The target is adenylate kinase from Vulcanisaeta.

Target sequence: MVRLLITGSPGVGKTTVAVELSKVFNAVLVDINDVIKPLLRWDPKLLTNYVIDEGKARELIAKKLSGLQSYIIDTVAINLIDRSLIDWCVVLRLNPTELMRRLLMRNWPRCKVVENVLAEVVGSSLSMAIDLFGRDKVIEVDTTGRDVQDIVKYIVNHVSSGNGVIGVVDWLDLLDTDFLVSLSREMDECQA

Starting binder sequence: MSEADRARIEKVLLRVRFIYRFEGPEMKAEIAPYIARLEELVADPDGDPEEALAIRDAVDDLIK

Computed backbone of the complex, before any changes:
Amino acid sequence: MVRLLITGSPGVGKTTVAVELSKVFNAVLVDINDVIKPLLRWDPKLLTNYVIDEGKARELIAKKLSGLQSYIIDTVAINLIDRSLIDWCVVLRLNPTELMRRLLMRNWPRCKVVENVLAEVVGSSLSMAIDLFGRDKVIEVDTTGRDVQDIVKYIVNHVSSGNGVIGVVDWLDLLDTDFLVSLSREMDECQA
Amino acid sequence: MSEADRARIEKVLLRVRFIYRFEGPEMKAEIAPYIARLEELVADPDGDPEEALAIRDAVDDLIK
């Protein structure tokens, strides 16, 4: 009897964590892209899908979820999930240096990698989760250097205790200034 | 101001610029004066790193 939303930067490992949580909670793992597939269009300039009707997308997702008792959703598109449909939003965080390494292996354009690493640096996924679902429904997790089983245990403990947690990492404080300066310069070059 | 003090102010400026980049227009307007003040502090040979830290805290409070 759990309704979890797993989010975080692309490349943070959302799906691996979601799969393991689905086993622990005996919950249905829902792929919202399958649910809203008729509403997805590919943008070849931005190299991403976009939703042609967000209102309808939210409706289709709500209909799918209403038929389920326990479910886990992993997505970056958390704005499509009504807050009334989830018990917890789990925000996976990853050291931006490691995130950059992972994203460079995806054959993405360098500027797309830099933009996503910058978003993790400033905690965009956490800020969005707090705005949409409230501080009391958010479980922030630093995944850096941790086995998936340790991450899952951490999440299960917070779900079981009914306690959210935020403020676990502040990358702007923790990262090397040289890395941050370099990243800033790369982003400026991408916008030129 | 020492090299260490300048580095402290520059670190705050870098932080606040990163935050500014990802905020919407209303919050950008709230943060912009802080960026301008931090730029003045970096350029001032007598710039106060404690004022920069106070700005860091003020911006953090705005976005929480």
């Amino acid at each position: 009897m759990v309704r979890l939303l797993i989010t975080g930067s692309p490349g943070v490992g959302k799906t691996t964590v979601a799969v393991e949580l689905s086993k622990v909670f005996n919950a249905v793992l829902v792929d919202i892209n399958d649910v809203i597939k008729p509403l997805l269009r590919w943008d070849p300039k931005l190299l991403t899908n976009y939703v042609i009707d967000e209102g309808k997308a939210r409706e289709l997702i709500a209909k799918k979820l209403s038929g389920l008792q326990s479910y886990i959703i992993d997505t970056v598109a958390i704005n499509l999930i009504d807050r009334s449909l989830i018990d917890w939003c789990v925000v996976l965080r990853l050291n931006p240096t490691e995130l950059m390494r992972r994203l460079l292996m995806r054959n993405w354009p360098r500027c797309k990698v830099v933009e996503n690493v910058l978003a993790e640096v400033v905690g965009s996924s956490l800020s969005m989760a707090i705005d949409l679902f409230g501080r009391d429904k958010v479980i922030e997790v630093d995944t850096t250097g941790r086995d998936v089983q340790d991450i899952v245990k951490y999440i299960v403990n917070h779900v079981s205790s009914g306690n959210g947690v935020i403020g676990v990492v502040d990358w702007l404080d923790l990262l090397d200034t040289d890395f941050l300066v370099s990243l800033s310069r790369e982003m400026d070059e991408c916008q030129a | 101001m020492s090299e260490a003090d300048r580095a402290r102010i520059e670190k705050v400026l870098l932080r606040v610029r990163f935050i500014y980049r990802f905020e919407g227009p209303e919050m950008k307007a709230e943060i912009a004066p802080y960026i301008a003040r931090l730029e003045e502090l970096v350029a001032d040979p007598d710039g106060d790193p404690e004022e920069a830290l106070a700005i860091r805290d003020a911006v953090d409070d705005l976005i929480k």

Every interface here is generated by a model, and every effect on binding is predicted from those structures rather than measured.

## Trial 1: K11R

With the starting design as the reference, or best design so far, what does K11R in the binder's first helix do?

Predicted affinity increases. The lysine only grazes target L172, D173 and T177, whereas arginine hydrogen-bonds to T177 and to the backbone of target L172, D173 and L175. Its broad guanidinium group carries several donors, which probably suits backbone carbonyls left exposed where a target helix gives way to a loop. This variant becomes the reference.

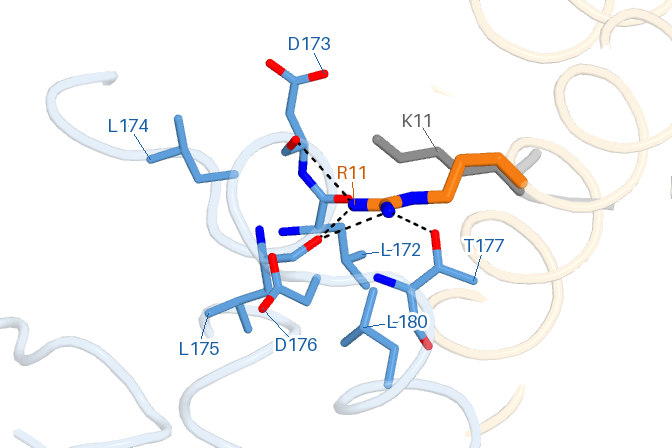
K11R beside target L172, D173, L175 and T177, with the old side chain gray, the new one orange and target residues blue. In every panel, a dashed line is a polar contact in that particular model; a bond that most other predictions lack is treated as absent in the text.

## Trial 2: F18L/F22H

What happens when two phenylalanines in the binder's first helix are replaced through F18L/F22H?

The pair scores above the reference and is carried forward. Binder L18 keeps the phenylalanine's contacts with target L118, L172, L180 and S184 but gives up V121 and V122. Binder H22 still lies against target L118, A119 and V122, and its polar ring adds a hydrogen bond to S124. Meanwhile, binder R21 trades a hydrogen bond to target Q191 for one to S184. An easier fit for leucine and a polar partner for histidine may both help, but this trial cannot separate them.

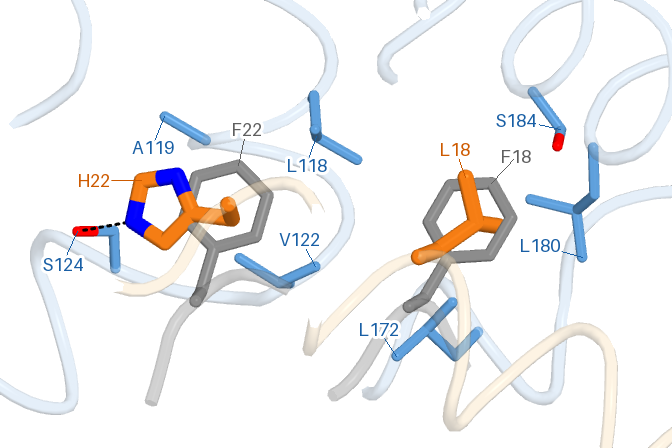
F18L/F22H among target L118, V122, S124, L172, L180 and S184.

## Trial 3: L14M

How does the design respond to L14M, which puts a longer, unbranched side chain on the first helix?

Predicted affinity decreases sharply, so the reference stands. Binder L14 rests on target L180 and V181, a hydrophobic patch on a helix. Methionine touches both and also reaches target T177, so the contacts do not explain the loss. Leucine's branched shape may fit better, and a flexible methionine generally costs more to hold in place.

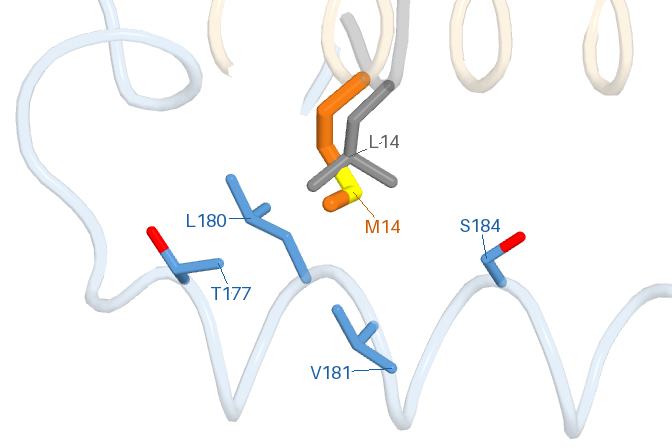
L14M next to target T177, L180, V181 and S184.

## Trial 4: R56M

What follows from R56M in the binder's third helix?

The variant scores far below the reference and is dropped. In the reference model, binder R56 only brushes target D173, and methionine finds no lasting contact at all. So slight a contact hardly accounts for so large a change. A plausible cause is the loss of positive charge near the acidic target residues D170 and D173, since opposite charges attract without touching.

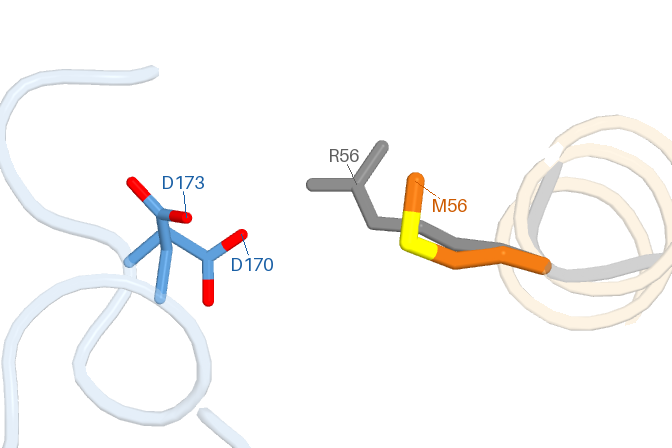
R56M with target D170 and D173.

## Trial 5: R21M

How does the same exchange fare on the first helix, as R21M?

Here predicted affinity increases, and M21 joins the reference. The arginine forms a hydrogen bond to target S184 and a salt bridge with D188. Methionine instead lies along target S184 and M187, while its backbone hydrogen-bonds to Q191. Binder R56 also gains a salt bridge with target D170. Exposed salt bridges often yield little because water competes for both partners, so these new contacts may outweigh the old ones.

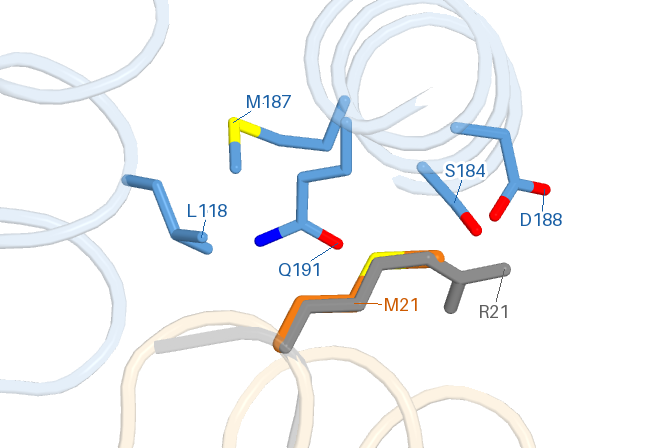
R21M alongside target S184, M187, D188 and Q191.

## Trial 6: H22F

What if H22F alone returns binder position 22 to phenylalanine?

This design scores below the reference, so histidine stays. Phenylalanine keeps target L118, A119 and V122 and adds E115, but loses both packing and hydrogen bonding with S124. Elsewhere, binder R11 loses its bond to the backbone of target D173, binder L14 leaves target V181, and binder L18 leaves target L118. Histidine's bond to S124 may therefore help seat the whole helix.

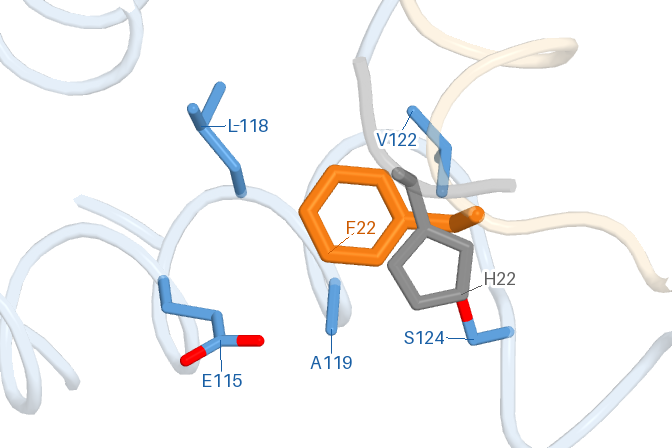
H22F near target E115, L118, A119, V122 and S124.

## Trial 7: L14I/L18F

What is the effect of L14I/L18F, on neighboring turns of the binder's first helix?

There is a large decrease in predicted affinity, and neither mutation is kept. Isoleucine, which branches closer to the backbone, holds target L180 but loses V181. Phenylalanine retains the partners of binder L18 and adds target V121 and V122. However, binder I19 parts from target V122 and L172, and binder M21 loses its backbone bond to target Q191. A poorer fit at 14, crowding at 18 or both could be responsible.

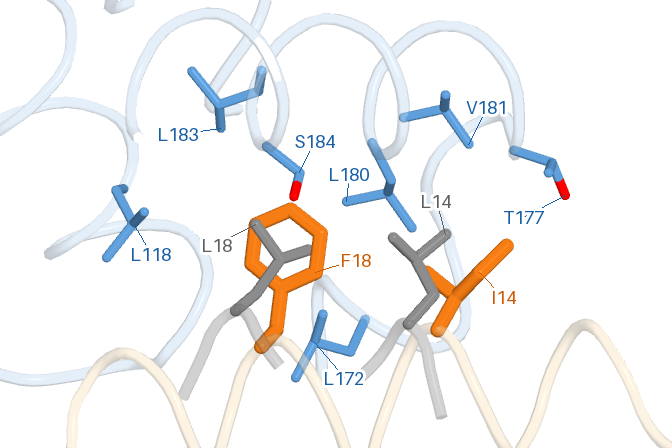
L14I/L18F among target L118, L172, L180, V181, L183 and S184.

## Trial 8: H22Y

Tyrosine is aromatic and can form hydrogen bonds, so how does the binder mutation H22Y compare?

Predicted affinity decreases, leaving the reference unchanged. Tyrosine covers target L118, A119 and V122 as histidine does, but bonds to the backbone of target E115 instead of to S124. Binder R11, L14 and L18 lose the same contacts as with H22F. The placement of the hydrogen bond seems to matter, and tyrosine's hydroxyl sits much farther out than histidine's nitrogens.

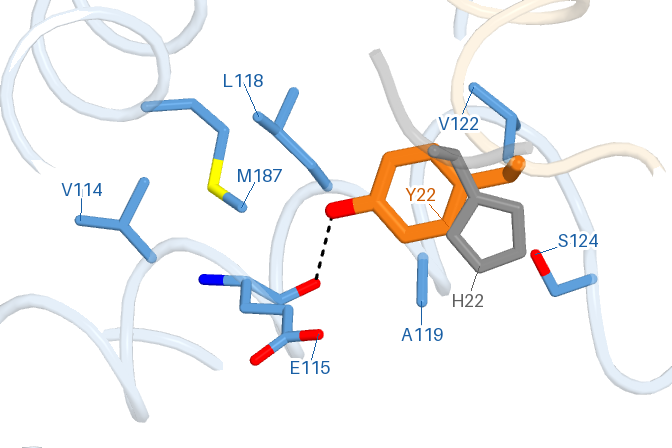
H22Y with target E115, L118, A119, V122 and S124.

## Trial 9: K64W

What does K64W do at the binder's last residue?

The design scores about level with the reference, and lysine is retained. Binder K64 has no stable partner on the target. Tryptophan settles against target G123, L126 and S127 and forms a backbone hydrogen bond to R135, while the backbone of binder I63 bonds to target S127. These additions bring no predicted benefit, perhaps because pinning down a mobile chain end costs as much as it returns.

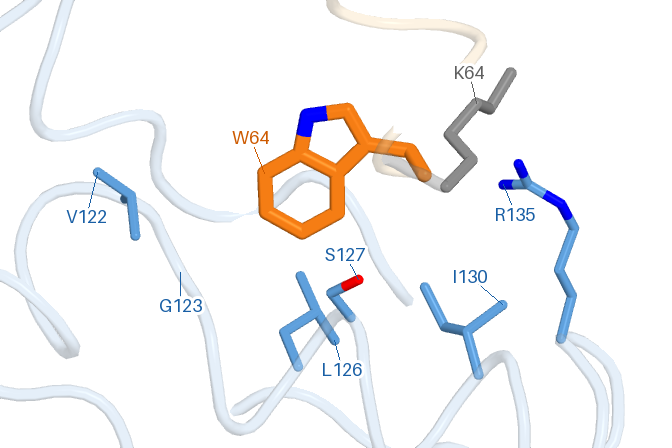
K64W beside target G123, L126, S127 and R135.

## Trial 10: H22V

How does a small, branched side chain fare when H22V places it on the binder?

It scores below the reference and is set aside. Valine reaches target L118 and V122 but not A119 or S124, and its side chain cannot hydrogen-bond. Binder M21 picks up target L118, while binder L18 loses target L183. Valine, phenylalanine and tyrosine all lack the bond to S124, which suggests that this bond matters more than size alone.

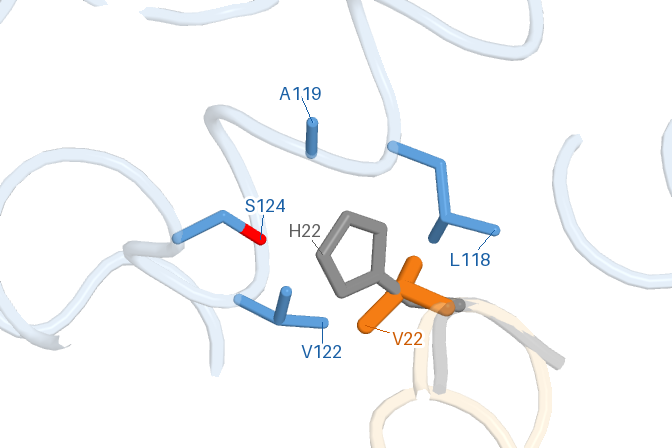
H22V next to target L118, A119, V122 and S124.

## Trial 11: I63R

What comes of I63R at the end of the binder's third helix?

Predicted affinity is essentially unchanged, so the reference keeps isoleucine. Binder I63 makes only glancing contact with target S127. Arginine leans on target V122 and hydrogen-bonds to its backbone. That bond may do little more than replace one with water, although the contacts alone do not settle this.

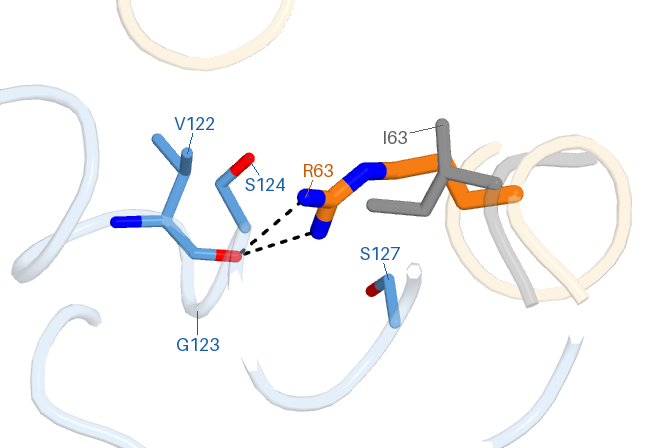
I63R near target V122, G123, S124 and S127.

## Trial 12: L14F

What happens when L14F introduces an aromatic ring at binder position 14?

The variant falls far below the reference and is discarded. Leucine sits against target L180 and V181, but phenylalanine cannot be placed reliably in the model, so its contacts are unknown. Taken with L14M, the result suggests that this patch needs leucine's particular shape as well as its hydrophobicity.

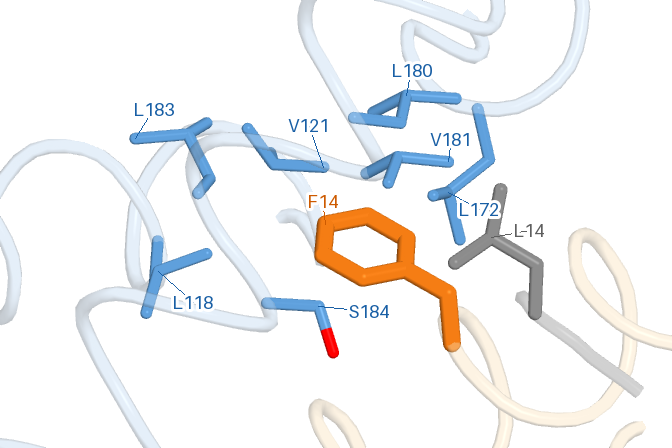
L14F with target L172, L180, V181, L183 and S184.

## Trial 13: R56K

How does the binder respond when R56K exchanges one basic side chain for another?

Predicted affinity holds about steady, and arginine remains in the reference. Binder R56 now forms salt bridges with target D170 and D173, whereas lysine scarcely reaches D173. Lysine thus gives up those bridges at no evident cost, while neutral methionine scores far lower in trial 4. The likely requirement is positive charge near these aspartates, with the exact pairing less important.

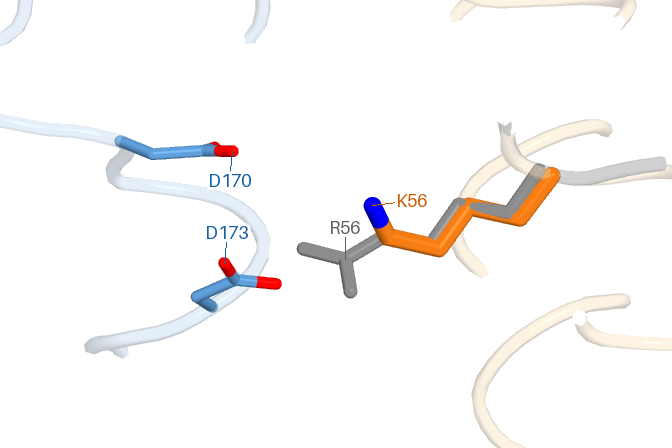
R56K alongside target D170 and D173.

## Trial 14: L18Y/H22F

What results from combining L18Y/H22F on the binder's first helix?

Predicted affinity decreases steeply, and the pair is rejected. Compared with leucine, tyrosine gains target V121 and V122, loses L183, and hydrogen-bonds to the backbone of target L180 and S184. Binder F22 again lacks the bond to target S124. Binder I19 loses target V122, and binder M21 gains target L118 but loses S184 and its bond to Q191. Since H22F alone costs less, L18Y probably adds to the loss, perhaps because its ring displaces neighboring side chains.

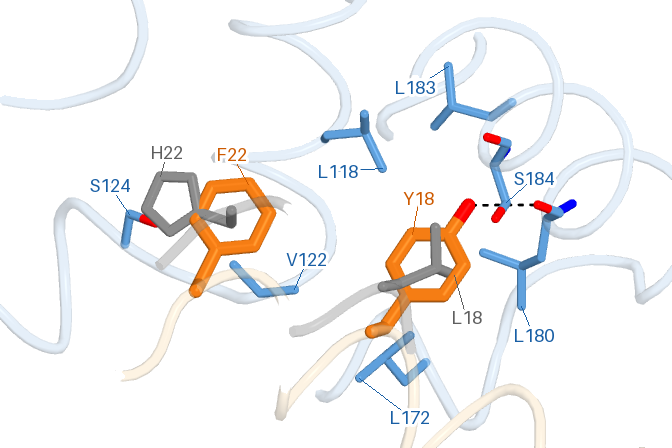
L18Y/H22F among target L118, V122, S124, L172, L180 and S184.

## Trial 15: K28L

What does K28L do in the binder's second helix?

This mutation scores below the reference and is not adopted. The lysine just skims target Q191, and leucine has no persistent target contact. Elsewhere, binder D60 comes close to target D170, bringing like charges together. That repulsion, or the loss of a positive charge facing an acidic site, may explain what the direct contacts do not.

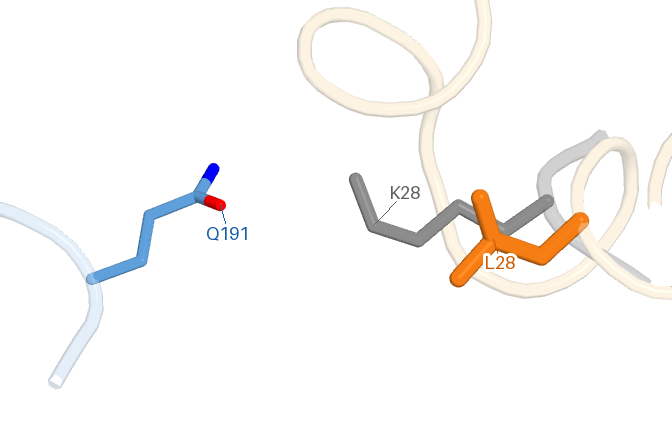
K28L with target Q191.

## Trial 16: M21R/K64R

How does the binder fare with M21R/K64R, which places arginines on the first helix and at the chain end?

It scores far below the reference, and neither mutation is carried forward. Binder R21 touches target M187 as methionine does, hydrogen-bonds to S184 and Q191, and regains the salt bridge with D188. Binder R64 grazes target I130 and R135, where lysine has no steady contact. However, binder L18 and H22 both lose target L118, L18 also loses target L183, and binder D60 approaches target D170. Trial 5 points to M21R as part of the cause, possibly through loosened hydrophobic packing, but K64R is never tested alone.

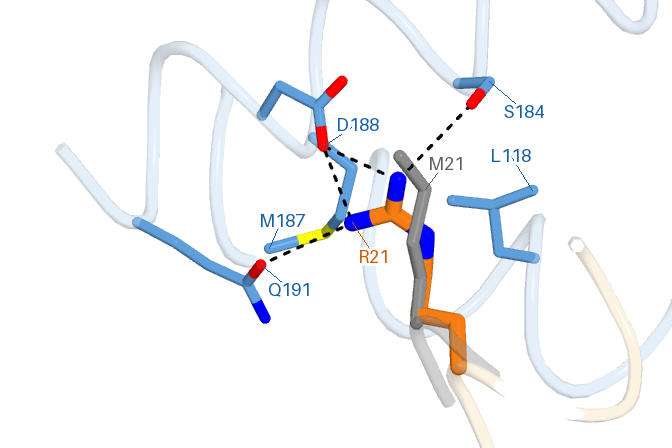
M21R beside target L118, S184, M187, D188 and Q191.

## What this target wants

The best design is the reference established in trial 5. It carries K11R/F18L/R21M/F22H, its predicted affinity is far above that of the start, and its interface is modelled with confidence.

Final binder sequence: MSEADRARIERVLLRVRLIYMHEGPEMKAEIAPYIARLEELVADPDGDPEEALAIRDAVDDLIK

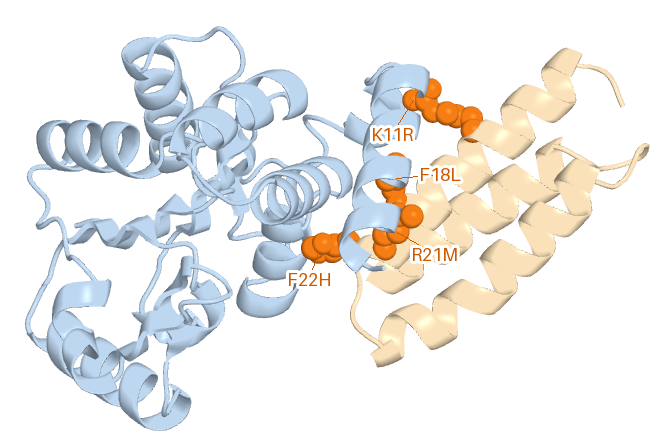
The whole final complex, with the target pale blue, the binder pale orange and the side chains that differ from the start as orange spheres.

The predictions favor an interface carried by the binder's first helix, with aliphatic side chains at its center. Leucine at 14 fits target L180 and V181, and leucine at 18 sits among target L118, L172, L180, L183 and S184. Methionine at 21 is preferred to arginine against target S184 and M187. Binder I19, never varied, covers target V122 and L172.

Around this center, the predictions favor well-placed polar groups: arginine at 11 for target T177 and the nearby backbone, and histidine at 22 for target S124. Either arginine or lysine suits position 56 near target D170 and D173, which also pair with the unvaried binder R15.

The changes to avoid, by these predictions, are replacing leucine at 14, giving up histidine's hydrogen bond at 22, and removing positive charge at 28 or 56. Aromatic rings at 18 also look unfavorable, though that evidence comes only from paired mutations. Extra contacts from binder positions 63 and 64 bring no predicted gain.